Q: How does a nanobody grip a mostly helical surface where greasy side chains sit among polar and acidic ones?

A: It has to cover the nonpolar patches while leaving nearby polar groups with partners or water. Here the surface belongs to tail completion protein gp17, from an unclassified Sphingobium. All structures and outcomes are computed, not measured.

Q: The target sequence is: MIDTDFYIALSSAIGALKAYPNIAAKNANAPFVVYQRVSTQRSTTLDGPDGLAVASYRVDIYAKSLLEAQQIAYTACVELVSYKSDSIHYITIINEQDGSDVSGSPDLYRIILDIDASYSWL

The starting nanobody, our initial template, is: QVQLVESGGGLVQPGGSLRLSCAASGITSSNWVAGWYRQAPGKQRELVARSYTPRLILYADSVKGRFTISRDNDKSTVYLQMNSLKPEDTAVYYCNIIILYGSPLDASKSWGQGTQVTVSS

Computed backbone of the complex, before any changes:
Amino acid sequence: MIDTDFYIALSSAIGALKAYPNIAAKNANAPFVVYQRVSTQRSTTLDGPDGLAVASYRVDIYAKSLLEAQQIAYTACVELVSYKSDSIHYITIINEQDGSDVSGSPDLYRIILDIDASYSWL
Amino acid sequence: QVQLVESGGGLVQPGGSLRLSCAASGITSSNWVAGWYRQAPGKQRELVARSYTPRLILYADSVKGRFTISRDNDKSTVYLQMNSLKPEDTAVYYCNIIILYGSPLDASKSWGQGTQVTVSS
């Protein structure tokens, strides 16, 4: 459920861009986004679980130029930090880095976002 | 601080054209992202077009080939040219501007009151 809710938040933030879970389609045309959940941490109080959790996502933004990747990433961050839903309480941008230098292909630039979604799972 | 005023809506026949304008005041940077959204009665607001840069422009599938976003940076004005209008394009249209500097936490999405577009015979 959280992955569906995060996809809705991400889709709202990136508009008409395509977002792929885990692996982009073979015929994906830049710009596009790839996301994956890398961990989930559930909150526990002295009285037991409180129904709150944090899902950590990696979001990769691919574009044909670094400027385009940066513009998409910044805009997505602005939209995500203001996103609210019944289940997602708030979104935090943990980290942003340029991942373009690790690619074997010089055709695409990549910005990597580490994003936490705080949510209710009960 | 940014104030947005949409205009150019109205009643038009199917197949007709309209040009929406969004005049922005309070913009102090040349680096901003512009978008157009629409909301039909009983529907969620949806993105219609967004200009990330002059060369990176994205459209909703439902309007591709019919709508064109553009802007005049000297006038701080964003346009939406709408051609081949259909009854399903009937909605209130809103513009949005995001200034690309400072923290994303300090940015807010500014919405005008919108402009009504009605497409009917």

Numbering runs sequentially along each chain, not by an antibody scheme. What about mutating binder leucine 58 to arginine and proline 104 to serine?

A: Leu58, in CDR2, rests on target Ala16 and Leu17; Pro104, in CDR3, on target Tyr74 and Cys77. The mutant is predicted to bind far more weakly, with no reliable pose. Both mutations put polar groups on nonpolar patches, so either could be responsible.

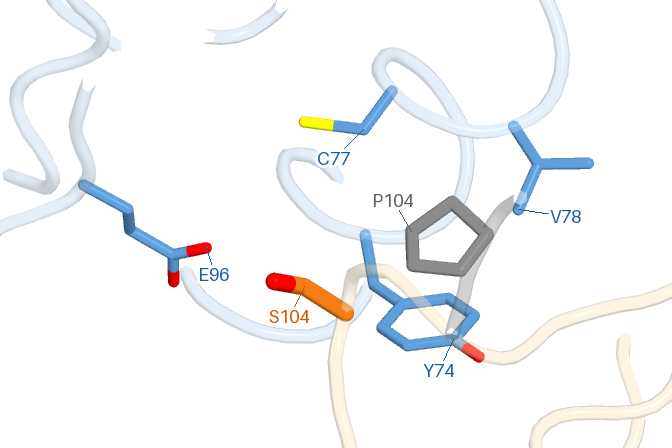
Proline 104 to serine near target Tyr74 and Cys77, with the old side chain gray, the new orange and target residues blue. Here and below, any dashes link polar atoms that lie close in one sampled model; the description keeps to bonds found in a majority of the models.

Q: And tyrosine 52 to methionine?

A: This CDR2 ring lies against target Gln71, Ile72 and Thr75. The modelled interaction gets weaker, and the pose becomes uncertain. A flexible chain probably cannot replace the broad, rigid ring.

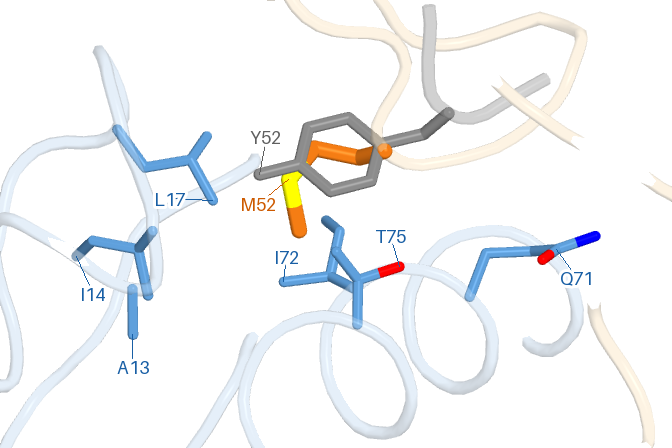
Tyrosine 52 to methionine, with target Gln71, Ile72 and Thr75.

Q: Leucine 58 to histidine, with lysine 109 to tyrosine?

A: Leu58 covers target Ala16 and Leu17, while CDR3's Lys109 forms a salt bridge with target Glu79. The predicted loss is large. No dependable pose emerges, and the polar ring at 58, the lost charge at 109, or both may matter.

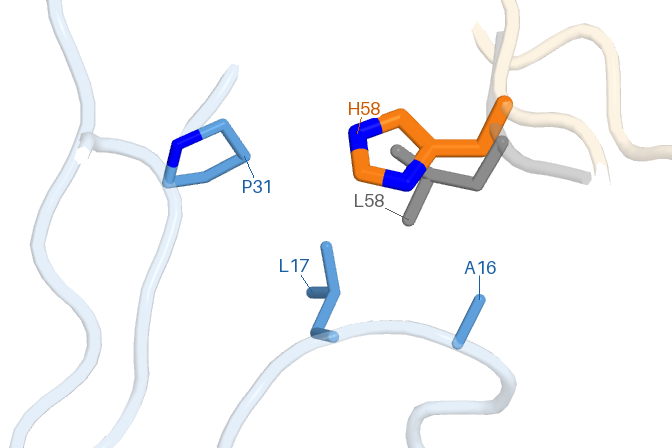
Leucine 58 to histidine beside target Ala16 and Leu17.

Q: Leucine 56 to lysine?

A: Leu56, in CDR2, nestles against target Pro31, Glu68 and Ile72. This mutant is expected to be a much weaker binder and has no clear placement. Despite the nearby glutamate, a charge apparently makes a poor substitute for nonpolar packing.

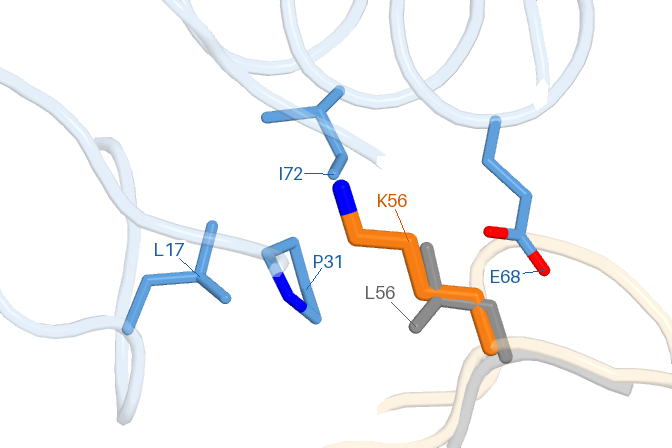
Leucine 56 to lysine among target Pro31, Glu68 and Ile72.

Q: Leucine 105 to valine and alanine 107 to glycine?

A: In CDR3, Leu105 meets target Val81 and Ala107 grazes target Val78. The mutant scores below the template in predicted binding. Its pose is unsettled; shorter reach or a floppier loop could explain the drop.

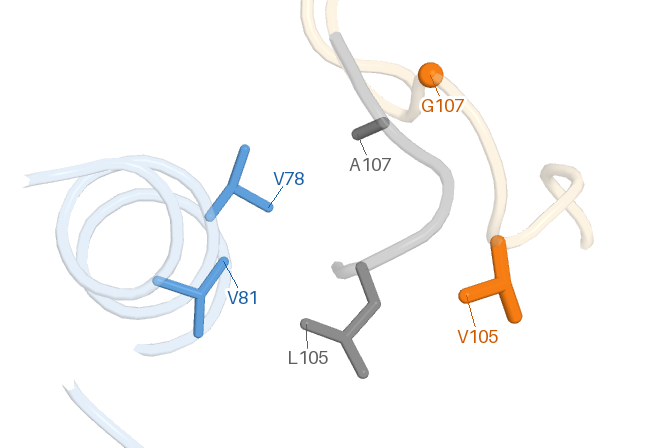
Leucine 105 to valine and alanine 107 to glycine, near target Val78 and Val81.

Q: Arginine 55 to aspartate and leucine 58 to valine?

A: CDR2's Arg55 has no lasting target contact, and Leu58 sits on target Ala16 and Leu17. This mutant is predicted to bind more tightly and becomes the template. Val58 keeps both contacts, Asp55 stays free, and binder Ser103 gains a backbone hydrogen bond to target Tyr74. A smaller nonpolar group seems sufficient at 58, though neither mutation can be credited alone.

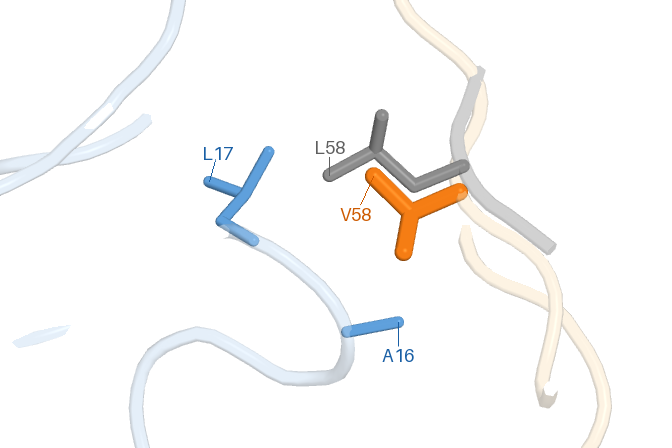
Leucine 58 to valine beside target Ala16 and Leu17.

Q: Leucine 100 to valine and proline 104 to alanine?

A: Both CDR3 residues touch target Tyr74, and Pro104 also reaches Cys77 and Val78. Predicted binding is essentially unchanged, so the template stays. Both replacements still meet Tyr74, and Ala104 keeps Cys77 and adds a backbone hydrogen bond to target Glu96. Hydrogen bonds to target Gln71 and Tyr74 disappear elsewhere, perhaps offsetting the gains.

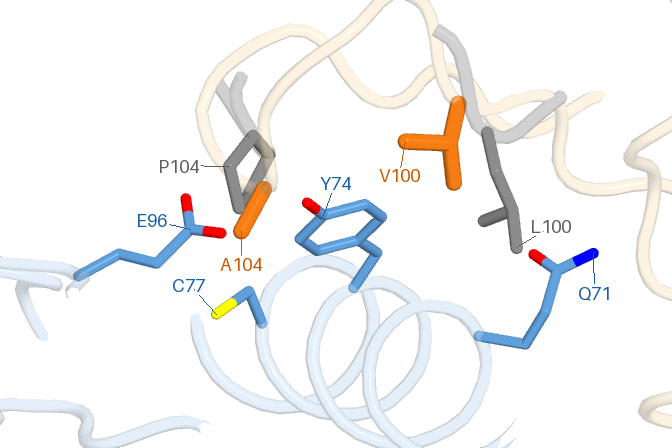
Leucine 100 to valine and proline 104 to alanine, with target Tyr74, Cys77 and Glu96.

Q: Tyrosine 52 to serine and tyrosine 101 to valine?

A: Besides its packing, Tyr52 hydrogen-bonds to target Ile14's backbone and, through its own backbone, to Gln71. Tyr101's backbone bonds to target Tyr74. The modelled interaction gets far weaker, leaving no trustworthy pose. Losing ring 52 is a plausible cause, given the methionine result, but Val101 may contribute.

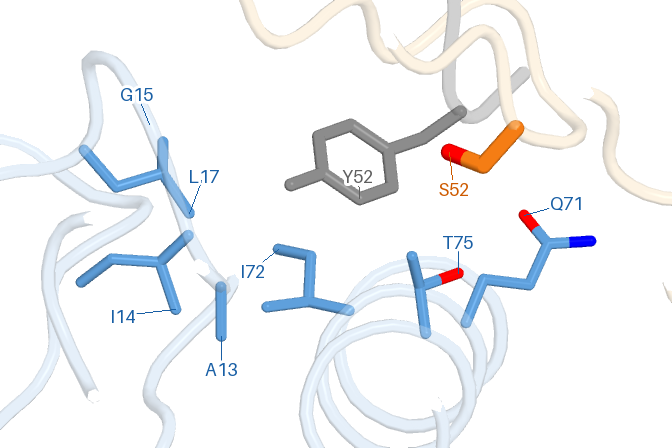
Tyrosine 52 to serine, with target Ile14, Gln71, Ile72 and Thr75.

Q: Tyrosine 59 to asparagine?

A: This CDR2 residue only brushes target Ala16. The result is a predicted gain, and the mutant becomes the template. Asn59 is just as peripheral, so contacts do not explain the improvement.

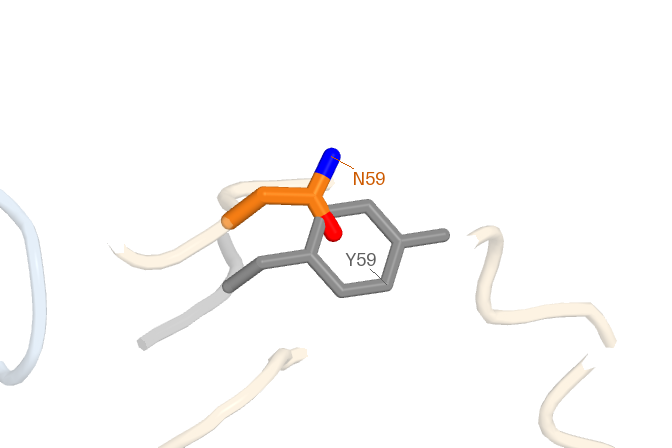
Tyrosine 59 to asparagine, with no target residue close enough to draw.

Q: Leucine 56 to threonine and serine 103 to threonine?

A: Leu56 spans target Pro31, Glu68 and Ile72; Ser103's backbone bonds to target Tyr74. Modelled binding holds level, and the template is kept. Thr56 gives up Pro31 and Ile72 but hydrogen-bonds to Glu68, while Thr103 loses its bond. The new hydrogen bond and extra CDR3 packing may compensate.

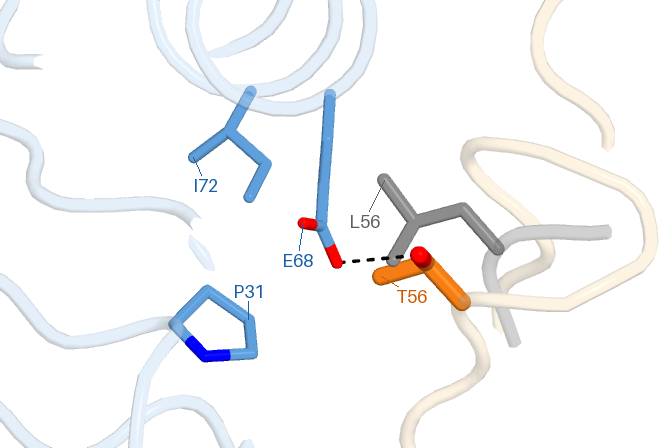
Leucine 56 to threonine among target Pro31, Glu68 and Ile72.

Q: Glycine 102 to proline and serine 103 to lysine?

A: Both CDR3 residues make backbone hydrogen bonds to target Tyr74. The mutant is expected to be a weaker binder. Both bonds vanish, and Lys103 finds no steady partner. Proline restricts the backbone and lacks an amide hydrogen, so the loop may have changed shape.

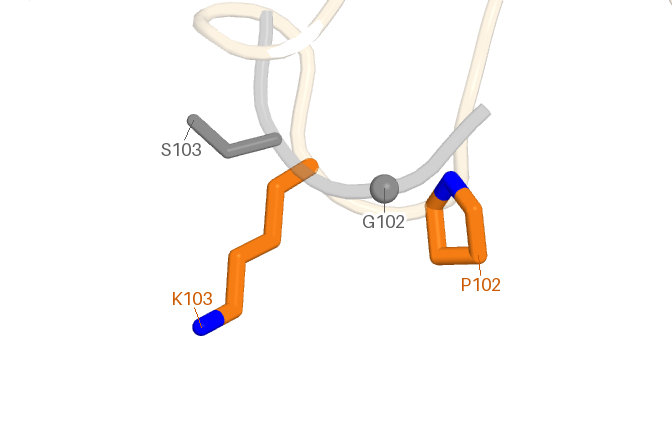
Glycine 102 to proline and serine 103 to lysine, with no target residue near enough to show.

Q: Isoleucine 57 to alanine and serine 108 to glutamate?

A: Neither Ile57 in CDR2 nor Ser108 in CDR3 holds a steady target contact. The modelled interaction gets stronger, making this the template. The replacements also stay clear, but binder Val33, Arg50 and Thr53 gain packing on target Gln71, Thr75 and Leu67, respectively. Arg50's salt bridge to target Glu79 and Gly102's hydrogen bond are lost. The benefit is probably indirect.

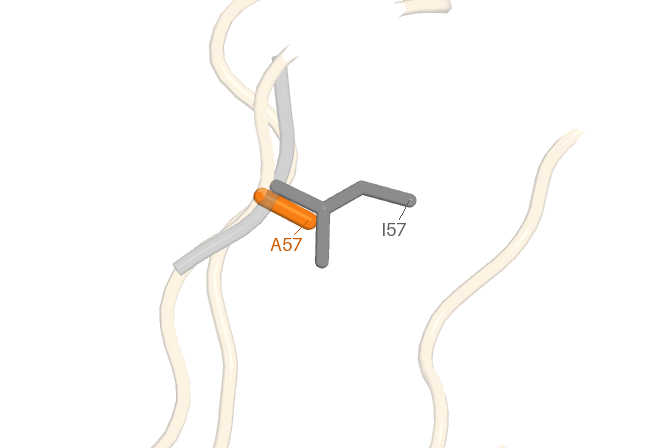
Isoleucine 57 to alanine, with no target residue within drawing range.

Q: Arginine 50 to tyrosine and valine 58 to phenylalanine?

A: CDR2's Arg50 hydrogen-bonds to target Ala13's backbone and leans on Thr75; Val58 covers target Ala16 and Leu17. The mutant scores far below the template in predicted binding. Tyr50 keeps Thr75 but loses the hydrogen bond, and Phe58 retains only Leu17. The rings may crowd CDR2, since binder Thr53 also loses its packing.

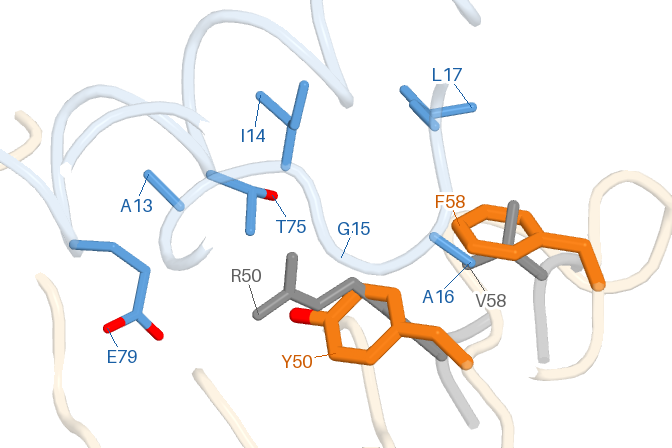
Arginine 50 to tyrosine and valine 58 to phenylalanine, with target Ala13, Ala16, Leu17 and Thr75.

Q: Leucine 56 to glutamine and glycine 102 to valine?

A: Leu56 contacts target Pro31, Glu68 and Ile72, while Gly102 now just skims target Tyr74. Binding is predicted to be much weaker. Gln56 keeps only Glu68, without threonine's hydrogen bond, and Val102 adds little. Uncompensated loss of packing may be the cause, or valine may strain the loop.

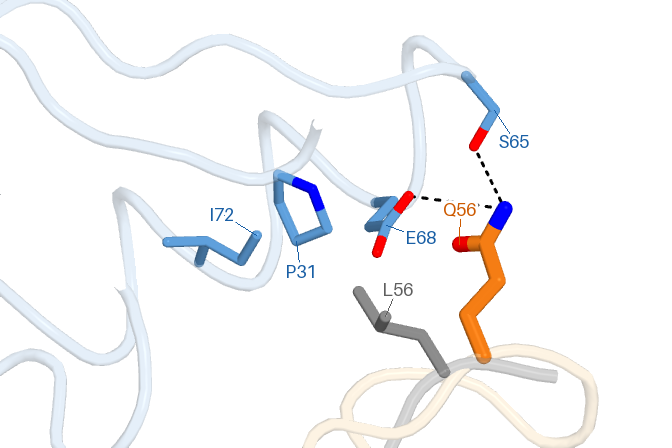
Leucine 56 to glutamine near target Pro31, Glu68 and Ile72.

Q: Tyrosine 52 to arginine and proline 104 to aspartate?

A: Tyr52 keeps its hydrogen bonds and packs against target Leu17, Gln71, Ile72 and Thr75. Pro104 touches target Tyr74, Cys77 and Glu96. A large predicted loss follows, with no credible pose. Both mutations put charges into packed positions, and Asp104 could also repel Glu96.

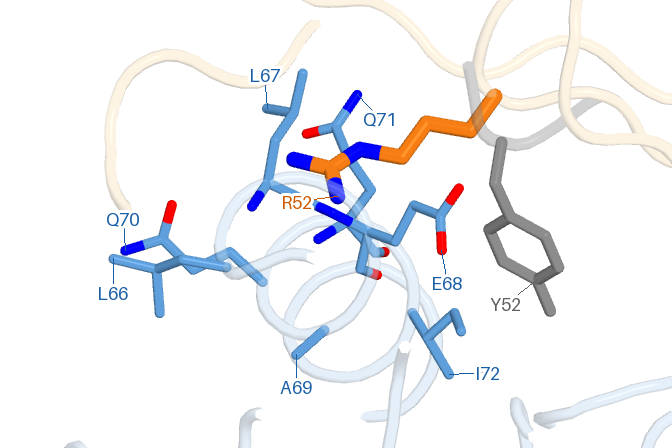
Tyrosine 52 to arginine beside target Glu68, Gln71 and Ile72.

Q: Asparagine 31 to isoleucine and proline 104 to alanine?

A: CDR1's Asn31 lightly touches target Leu67 and Gln71; Pro104 meets target Tyr74, Cys77 and Glu96. The mutant is expected to be a far weaker binder. Ile31 packs on Gln71, and Ala104 loses Glu96. Alanine's earlier tolerance casts suspicion on Ile31, but the template and partner mutation differed then.

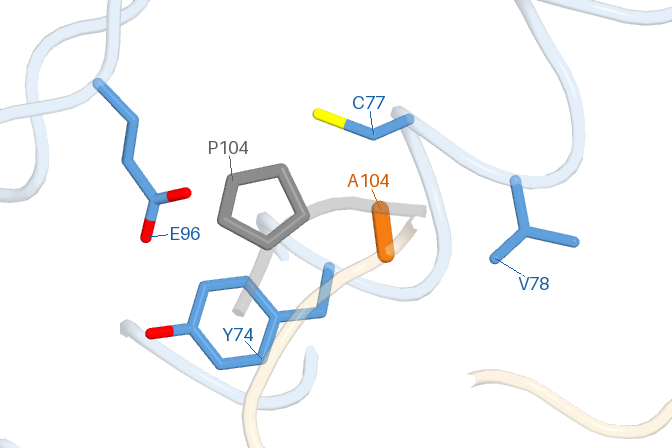
Proline 104 to alanine, with target Tyr74, Cys77 and Glu96.

Q: Which design comes out best?

A: The current template, carrying Asp55, Ala57, Val58, Asn59 and Glu108. It has a confidently modelled interface and is predicted to bind far more tightly than the start: QVQLVESGGGLVQPGGSLRLSCAASGITSSNWVAGWYRQAPGKQRELVARSYTPDLAVNADSVKGRFTISRDNDKSTVYLQMNSLKPEDTAVYYCNIIILYGSPLDAEKSWGQGTQVTVSS

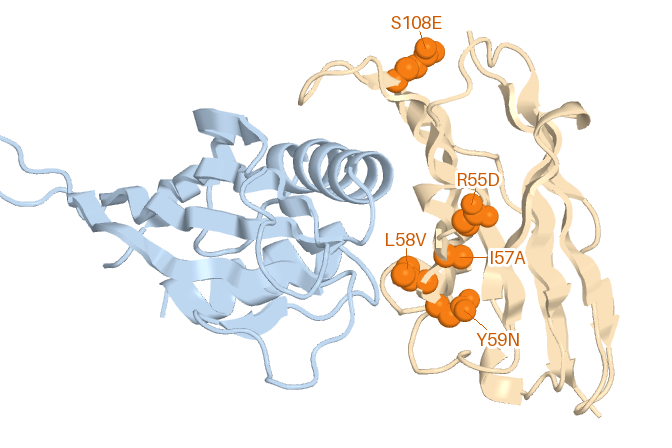
The final complex, target pale blue and binder pale orange, with changed side chains as orange spheres.

Q: What does this target want from a binder?

A: The predictions favor tyrosine at binder position 52, against target Gln71, Ile72 and Thr75, flanked by leucine at 56 and a compact nonpolar residue at 58 over target Ala16 and Leu17. Threonine at 56 appears tolerable. Binder Arg50 supplies a hydrogen bond to target Ala13's backbone, and Lys109 a salt bridge to target Glu79. In CDR3, nonpolar residues at 98, 100, 104 and 105 cover target Tyr74, Cys77, Val78 and Val81.

The predictions disfavor replacing Tyr52 or putting long polar side chains at 56. Paired mutations also suggest avoiding charges or rings at 58, polar groups at 104 and bulk at 102. The predicted gains come from mutants that preserve the core packing and alter its periphery.